# Minibinder design against a Streptomyces ACT domain-containing protein

A tyrosine on an exposed β-strand, next to a helix, marks this site on an ACT domain-containing protein from an unclassified Streptomyces.

Target sequence: MTLTRSDALPEVVTACHTLTVTVQDGGHALTRISATLNNLSVRALSYRASDGGGLAVCEIVVPVADSPRAQAKLLRCVDIVGLTARPARGLPVEPS

Starting 92-residue minibinder: SLVKYAIIRIVIDAKGNATITDGDKTVTVTIDEAEVEVKELAKDPSLKKAAALFKEARQVMKKVKAWAKLNGDDDIDKFTATLEFIKKVKPN

Predicted structure:
């Protein structure tokens, strides 16, 4: 492997959390979640809903630095049934 | 008599373009074209829920550029938002 000083920098990856939000009956839930995430560095978002109703699942990827604030904001949404946070791709975080 | 379930998938990239997959058909639309697609979907009463999700997808498309700009560094082209709606086709 032949490295110059500058080659070492292009591989930097931001450590992220994946937040998994479970909401009851979609209504405008995706719109509210999106609005709740204003001013946060959202790296990826997924939302899965069904025609038959029931629960929708939203996964949101944010930098670790934003995760506590994102979680606090999301927990204030009245439609949320559950919220979990886990390390995402990039620099792994392995809690013990 | 049962119908399969199909997935309508909407993938929104960092530029705010939406790629819509419905079974074996795929189309890519801009924000302006997305408005047309929502109106066409809403004409069919059996697709009202899909049209509603697509309308919310338009709101996400408006935010994607702002989120990508805040991320704004080495991964701007890799940002995606994925929306999936499972519609009734009555699986066995």
């Amino acid at each position: 492997m032949t490295l110059t000083r500058s080659d070492a920098l292009p591989e930097v990856v931001t450590a992220c959390h994946t937040l998994t939000v479970t909401v009851q009956d979609g209504g405008h839930a995706l719109t509210r979640i999106s609005a709740t995430l204003n001013n946060l560095s959202v790296r990826a978002l997924s939302y899965r809903a069904s025609d038959g109703g029931g629960l929708a699942v939203c996964e949101i990827v944010v930098p670790v630095a934003d995760s506590p604030r994102a979680q606090a904001k999301l927990l204030r949404c009245v439609d949320i049934v559950g919220l979990t946070a886990r390390p995402a791709r990039g620099l792994p975080v392995e809690p013990s | 008599s049962l119908v399969k379930y199909a997935i309508i998938r909407i993938v929104i990239d960092a530029k705010g373009n939406a790629t819509i997959t419905d079974g074996d058909k795929t189309v890519t639309v801009t924000i302006d074209e997305a408005e047309v697609e929502v109106k066409e979907l809403a004409k069919d009463p059996s697709l009202k829920k899909a049209a509603a999700l697509f309308k919310e997808a338009r709101q996400v498309m408006k935010k994607v550029k702002a989120w990508a700009k805040l991320n704004g560094d080495d991964d701007i082209d890799k940002f995606t938002a994925t929306l999936e709606f499972i519609k009734k086709v009555k699986p066995n």

The binder's fourth strand pairs with the target strand carrying Y47, while its second helix lies along target L30, T31 and S34 and the loop that follows. All structures and outcomes here are computed, and none has been checked by experiment. Each variant is compared with the parent sequence, the best design up to that point.

1. L83R is computed to be strongly unfavorable. In the parent sequence, this fourth-strand leucine rests against target L30 and Y47, and with arginine the binder cannot be placed reliably. A charge is probably hard to accommodate in this nonpolar patch.

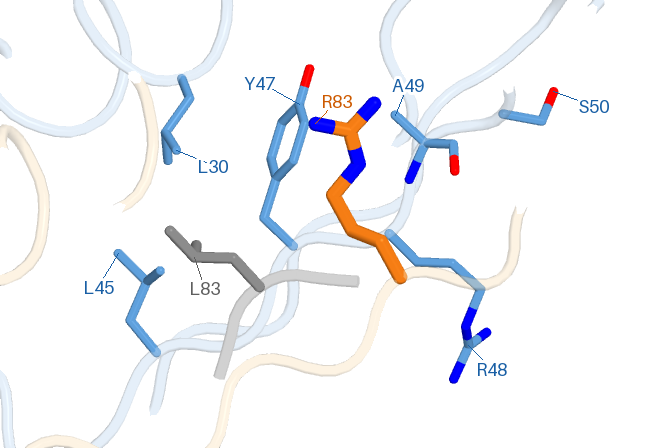
L83R laid onto the parent pose, with the old side chain gray, the new one orange and target residues, including L30 and Y47, blue. Here and below, any dashes link polar atoms that lie close in one sampled model; the text follows the consensus of the predictions, so the two can differ.

2. L70A leaves predicted affinity about the same and is not kept. The helical leucine touches target loop residues N39, L40 and S41, whereas alanine meets only S41, adding a backbone hydrogen bond. A large side chain seems dispensable here.

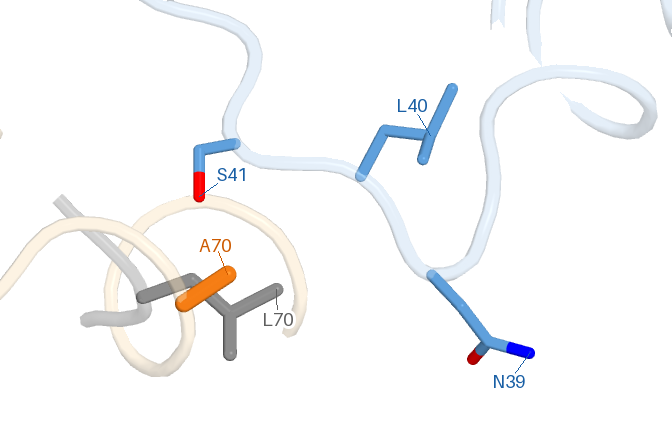
L70A beside target N39, L40 and S41.

3. Together, V60N, W67F and N71D are expected to reduce affinity sharply. The original helix residues reach target L30, S34, S41 to R43 and L45, but the variant has no dependable pose. Polarity beside L30, a smaller ring or loss of binder N71's hydrogen bond to target V42 could each contribute.

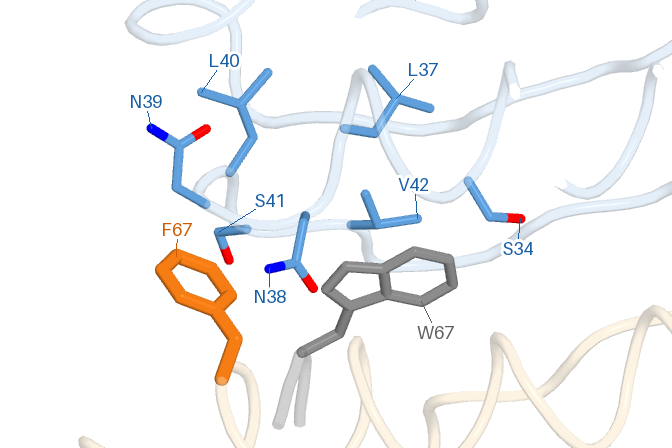
W67F with target S34 and L37 through V42.

4. L83D is computed to be highly unfavorable. No reliable complex emerges once aspartate replaces the leucine facing target L30 and Y47. Since both charges fail, the position appears to need nonpolar character.

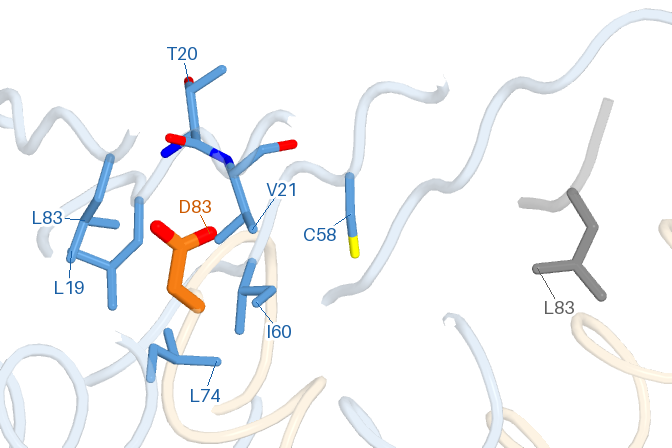
L83D laid onto the parent pose, with target residues including L19, V21 and I60.

5. The pair V60I and F79M is expected to enhance affinity, and both swaps enter the parent sequence. Isoleucine keeps the helix's contact with target L30, and methionine keeps the binder loop against target V42, R43 and A44. With the partners unchanged, the contacts do not explain the gain.

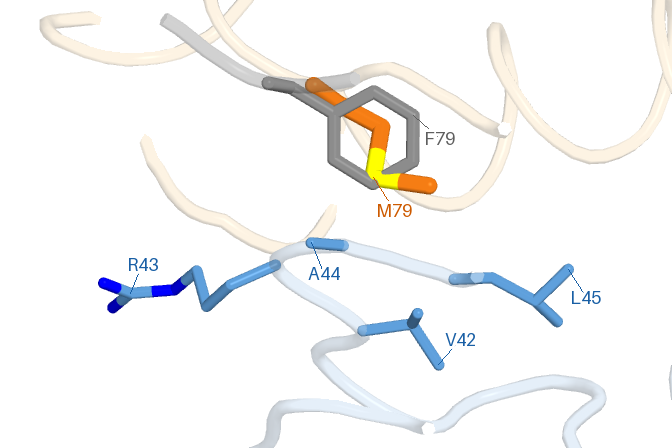
F79M next to target V42 through L45.

6. K49A with D75P is computed to be unfavorable. Helical K49 only grazes target S50 to G53, and alanine loses that, while loop position 75 has no stable contact before or after. Proline may strain the loop, but the contacts offer little explanation.

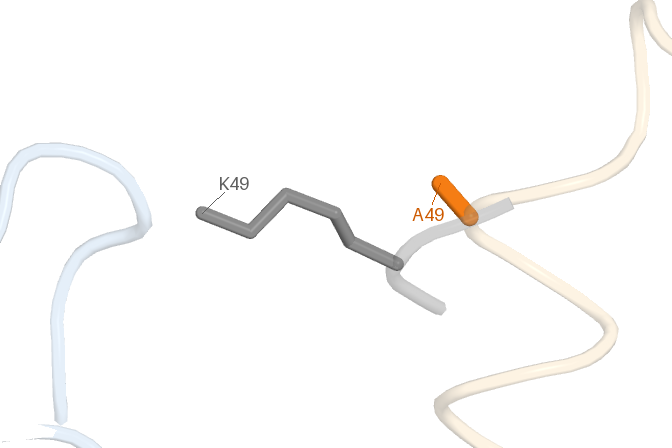
K49A, with the old binder laid onto the new pose and no target residue near enough to draw.

7. A large drop in affinity is expected from L70Q with E84K. Binder L70 lies against target N39 and L40, and strand residue E84 forms a salt bridge with target R48; the variant cannot be placed with confidence. Because position 70 tolerates alanine, repulsion between lysine and R48 is the likelier cause.

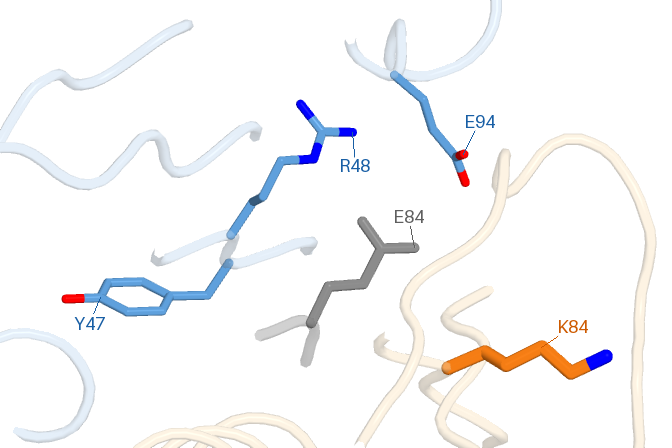
E84K laid onto the parent pose, near target Y47, R48 and E94.

8. E56S, K63V and K87Q are computed to be very unfavorable as a set. In the parent sequence, E56 hydrogen-bonds to target T31, K63 bonds to target N38 and K87 touches target D51. No trustworthy pose remains. Serine may be too short to reach T31, though the swaps cannot be separated.

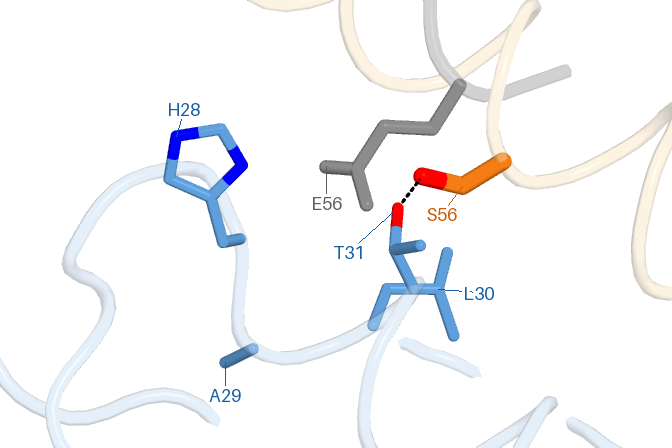
E56S facing target H28 through T31.

9. K49R, V64M and M79Q are expected to enhance affinity greatly, and all are carried forward. R49 gains a salt bridge with target D25, M64 reaches from the helix to target V42 and A44 where valine had no lasting contact, and Q79 hydrogen-bonds to the V42 backbone. The pose shifts, bringing binder I60 against target S34 and L45, while binder W67 replaces K63 as the partner of target N38. No single swap can take the credit.

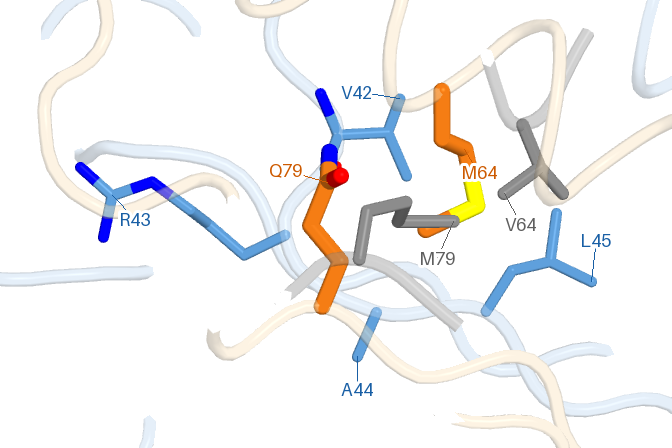
M79Q and V64M with target V42 through L45.

10. Q79M combined with A81W is computed to be markedly unfavorable. Methionine gives up the hydrogen bond to target V42. Tryptophan presses on target L45, which alanine only brushes, while binder I60 loses L45 and M64 loses target A44. The bulky ring may wedge the helix away.

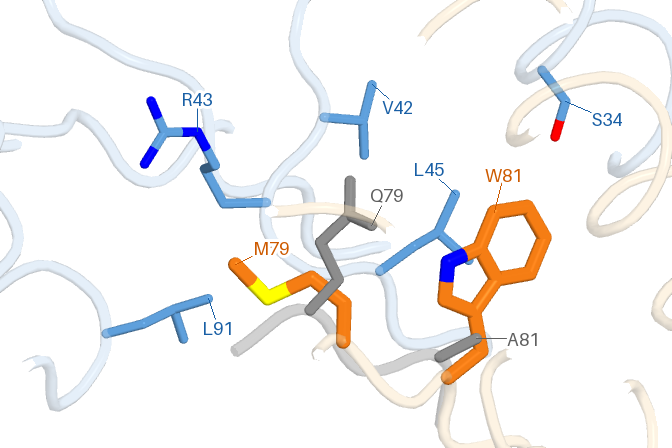
Q79M and A81W among target S34, V42, R43 and L45.

11. A81I alone is computed to be favorable and joins the parent sequence. This strand position still only skims target L45, but binder L53 gains target L30 and binder R49 gains target G26. Moderate nonpolar bulk may seat the helix better. Binder Q79 loses its bond to target V42, so that bond appears optional.

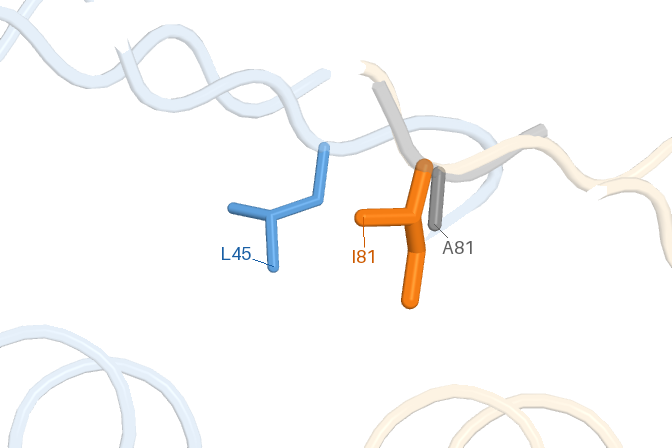
A81I beside target L45.

12. R49T makes little difference to predicted affinity, and the parent sequence stays. Threonine loses both the salt bridge with target D25 and the contact with G26, suggesting that arginine contributes little there, perhaps because water competes for the charges.

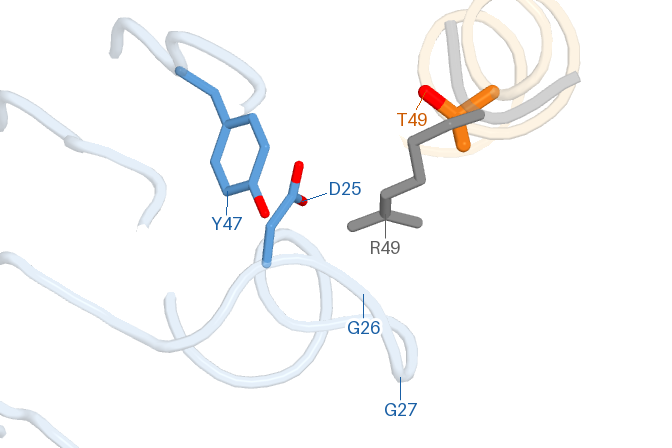
R49T with target D25, G26, G27 and Y47.

13. E56D, M64L and Q79N are expected to reduce affinity substantially. D56 loses the hydrogen bonds to target T31, L64 no longer holds target V42 and A44, and N79 scarcely meets target R43. Each swap keeps similar chemistry but shortens the reach, which may leave gaps.

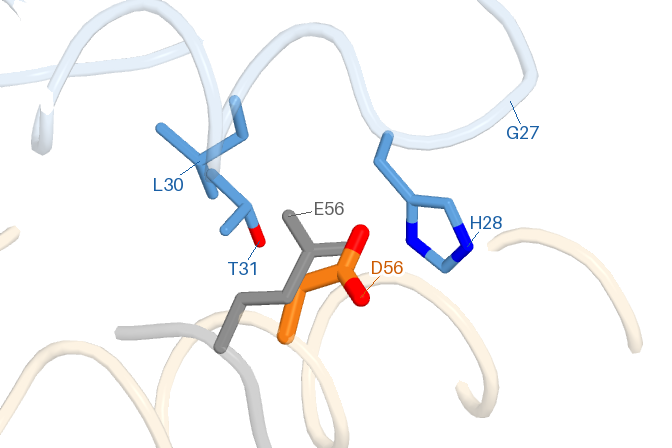
E56D near target G27, H28, L30 and T31.

14. V27I, M64L and I86P are computed to be neutral overall and are not adopted. Position 27, in the binder's third strand, stays off the interface, and L64 retains target V42. Proline, lacking an amide hydrogen, loses the strand pairing with target A49 and D51 but still touches both. Leucine's tolerance here points toward E56D or Q79N in variant 13.

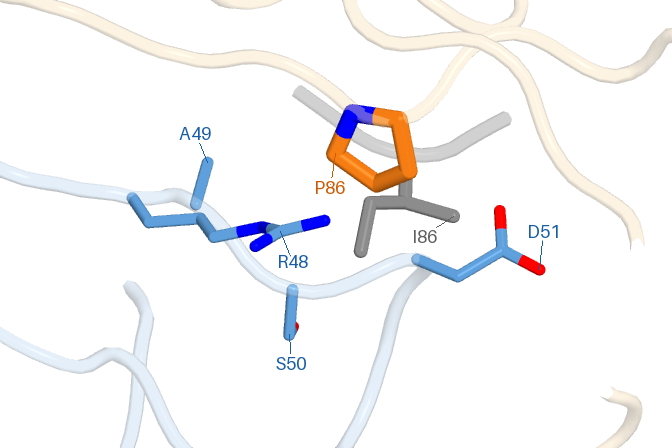
I86P alongside target R48 through D51.

15. I60L with M64G is computed to be strongly unfavorable. Leucine trades target L30 for L45, glycine abandons target V42 and A44, and binder W67 loses target L37 and N38. Glycine probably leaves a cavity and may also weaken the helix, though its effect is not isolated.

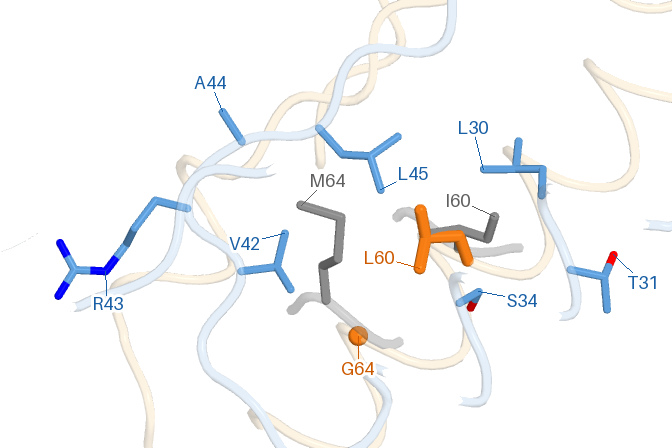
I60L and M64G with target L30, S34, V42, A44 and L45.

16. Predicted affinity holds roughly level with W67V, L83M and I86H, which are not kept. Valine retains only target N39 from tryptophan's broad footprint, M83 lightly meets target Y47, and H86 preserves the strand pairing. New hydrogen bonds from binder K63 and N71 to target S34 and S41 may compensate for the missing ring.

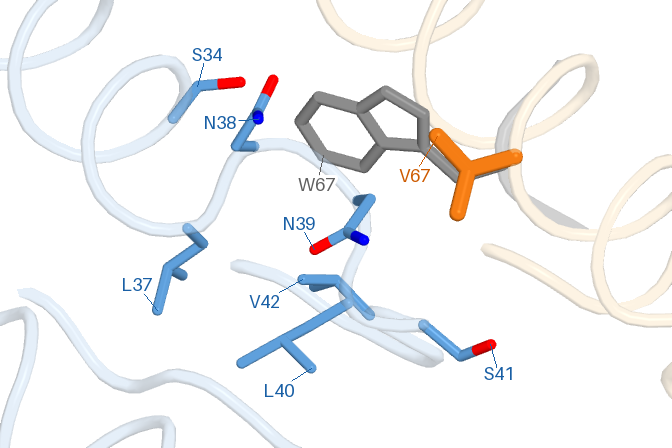
W67V opposite target S34 and L37 through V42.

17. R49G plus I86P is computed to be about neutral, leaving the parent sequence in place. The salt bridge to target D25 and the backbone bonds to target A49 and D51 all disappear. This end of the interface again seems forgiving.

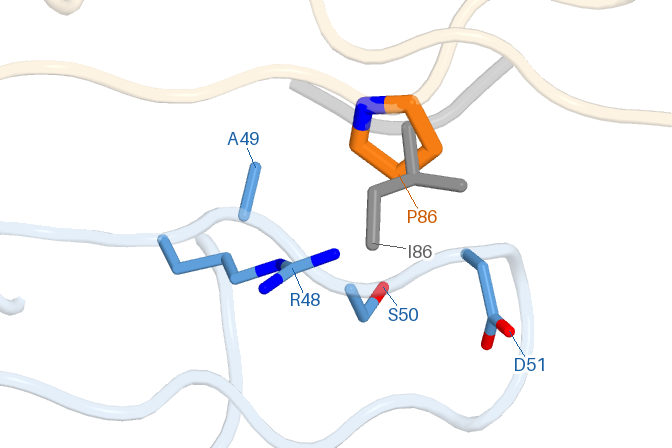
I86P with target R48, A49, S50 and D51.

18. E84N, F85W and I86A are expected to reduce affinity. Strand pairing survives and W85 keeps phenylalanine's partners, but N84 loses the salt bridge to target R48, and A86 no longer touches that arginine. A looser hold on R48 is a plausible cause, consistent with variant 7.

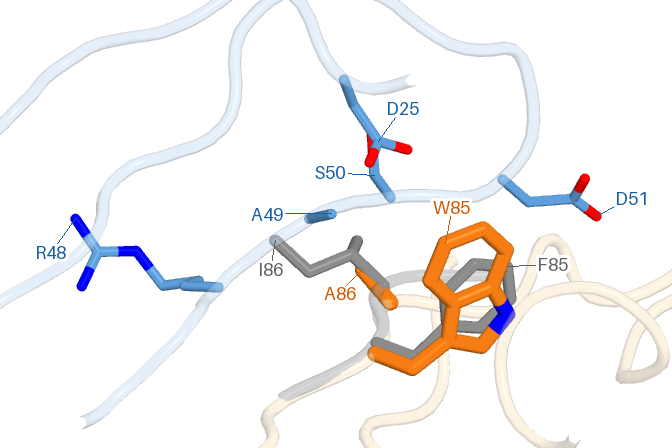
I86A and F85W near target D25 and R48 through D51.

19. L53F with T80E is computed to be highly unfavorable. Phenylalanine keeps the helix's contacts with target L30 and Y47, while E80 retains backbone pairing with target L45 but loses it with R43. Binder W67 and N71 also lose hydrogen bonds to the target loop. Either added bulk or a disturbed strand could be responsible.

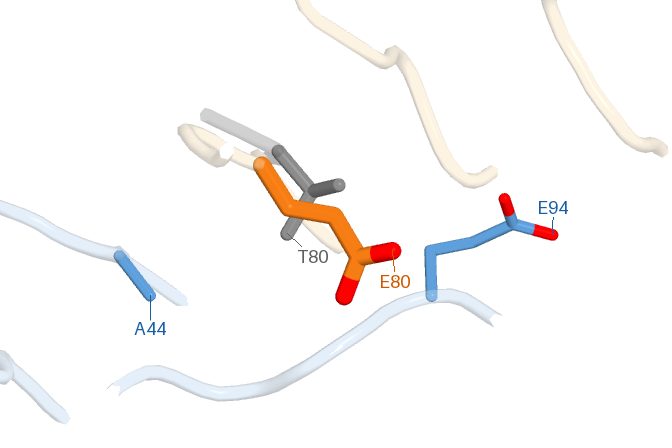
T80E with target A44 and E94.

The best design is variant 11, which carries K49R, V60I, V64M, F79Q and A81I. Its interface is modelled with confidence and is computed to be far more favorable than the starting one.

Final sequence: SLVKYAIIRIVIDAKGNATITDGDKTVTVTIDEAEVEVKELAKDPSLKRAAALFKEARQIMKKMKAWAKLNGDDDIDKQTITLEFIKKVKPN

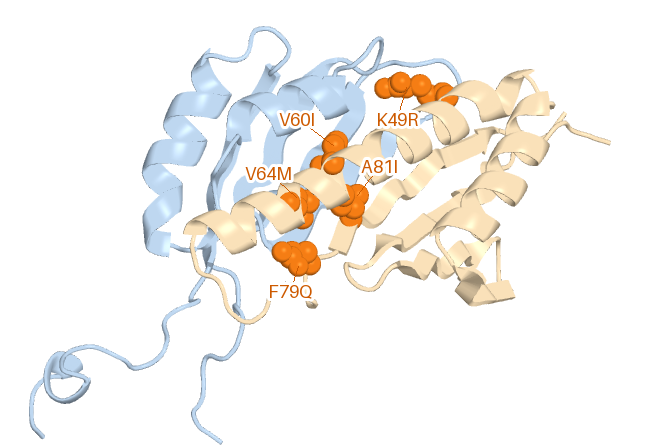
The final complex, with the target pale blue, the binder pale orange and side chains that differ from the start as orange spheres.

The predictions favor a binder that pairs a strand with target R43 to A49 through positions 80, 82 and 84, and covers the neighboring surface with a helix. They favor medium-sized nonpolar side chains at binder positions 53, 60, 81 and 83, around target L30, L45 and Y47, and methionine or possibly leucine at 64 against target V42. The preferred polar residues, inferred from combined swaps, are glutamate at 56 for target T31, glutamate at 84 for target R48 and glutamine at 79 beside target R43.

Binder positions 49 and 86 tolerate variety, 70 accepts alanine, and W67 can give way to valine in at least one combination. The clearest thing to avoid is a charge at 83. Less directly, the predictions argue against lysine at 84, a shortened side chain at 56, glycine at 64 and tryptophan at 81.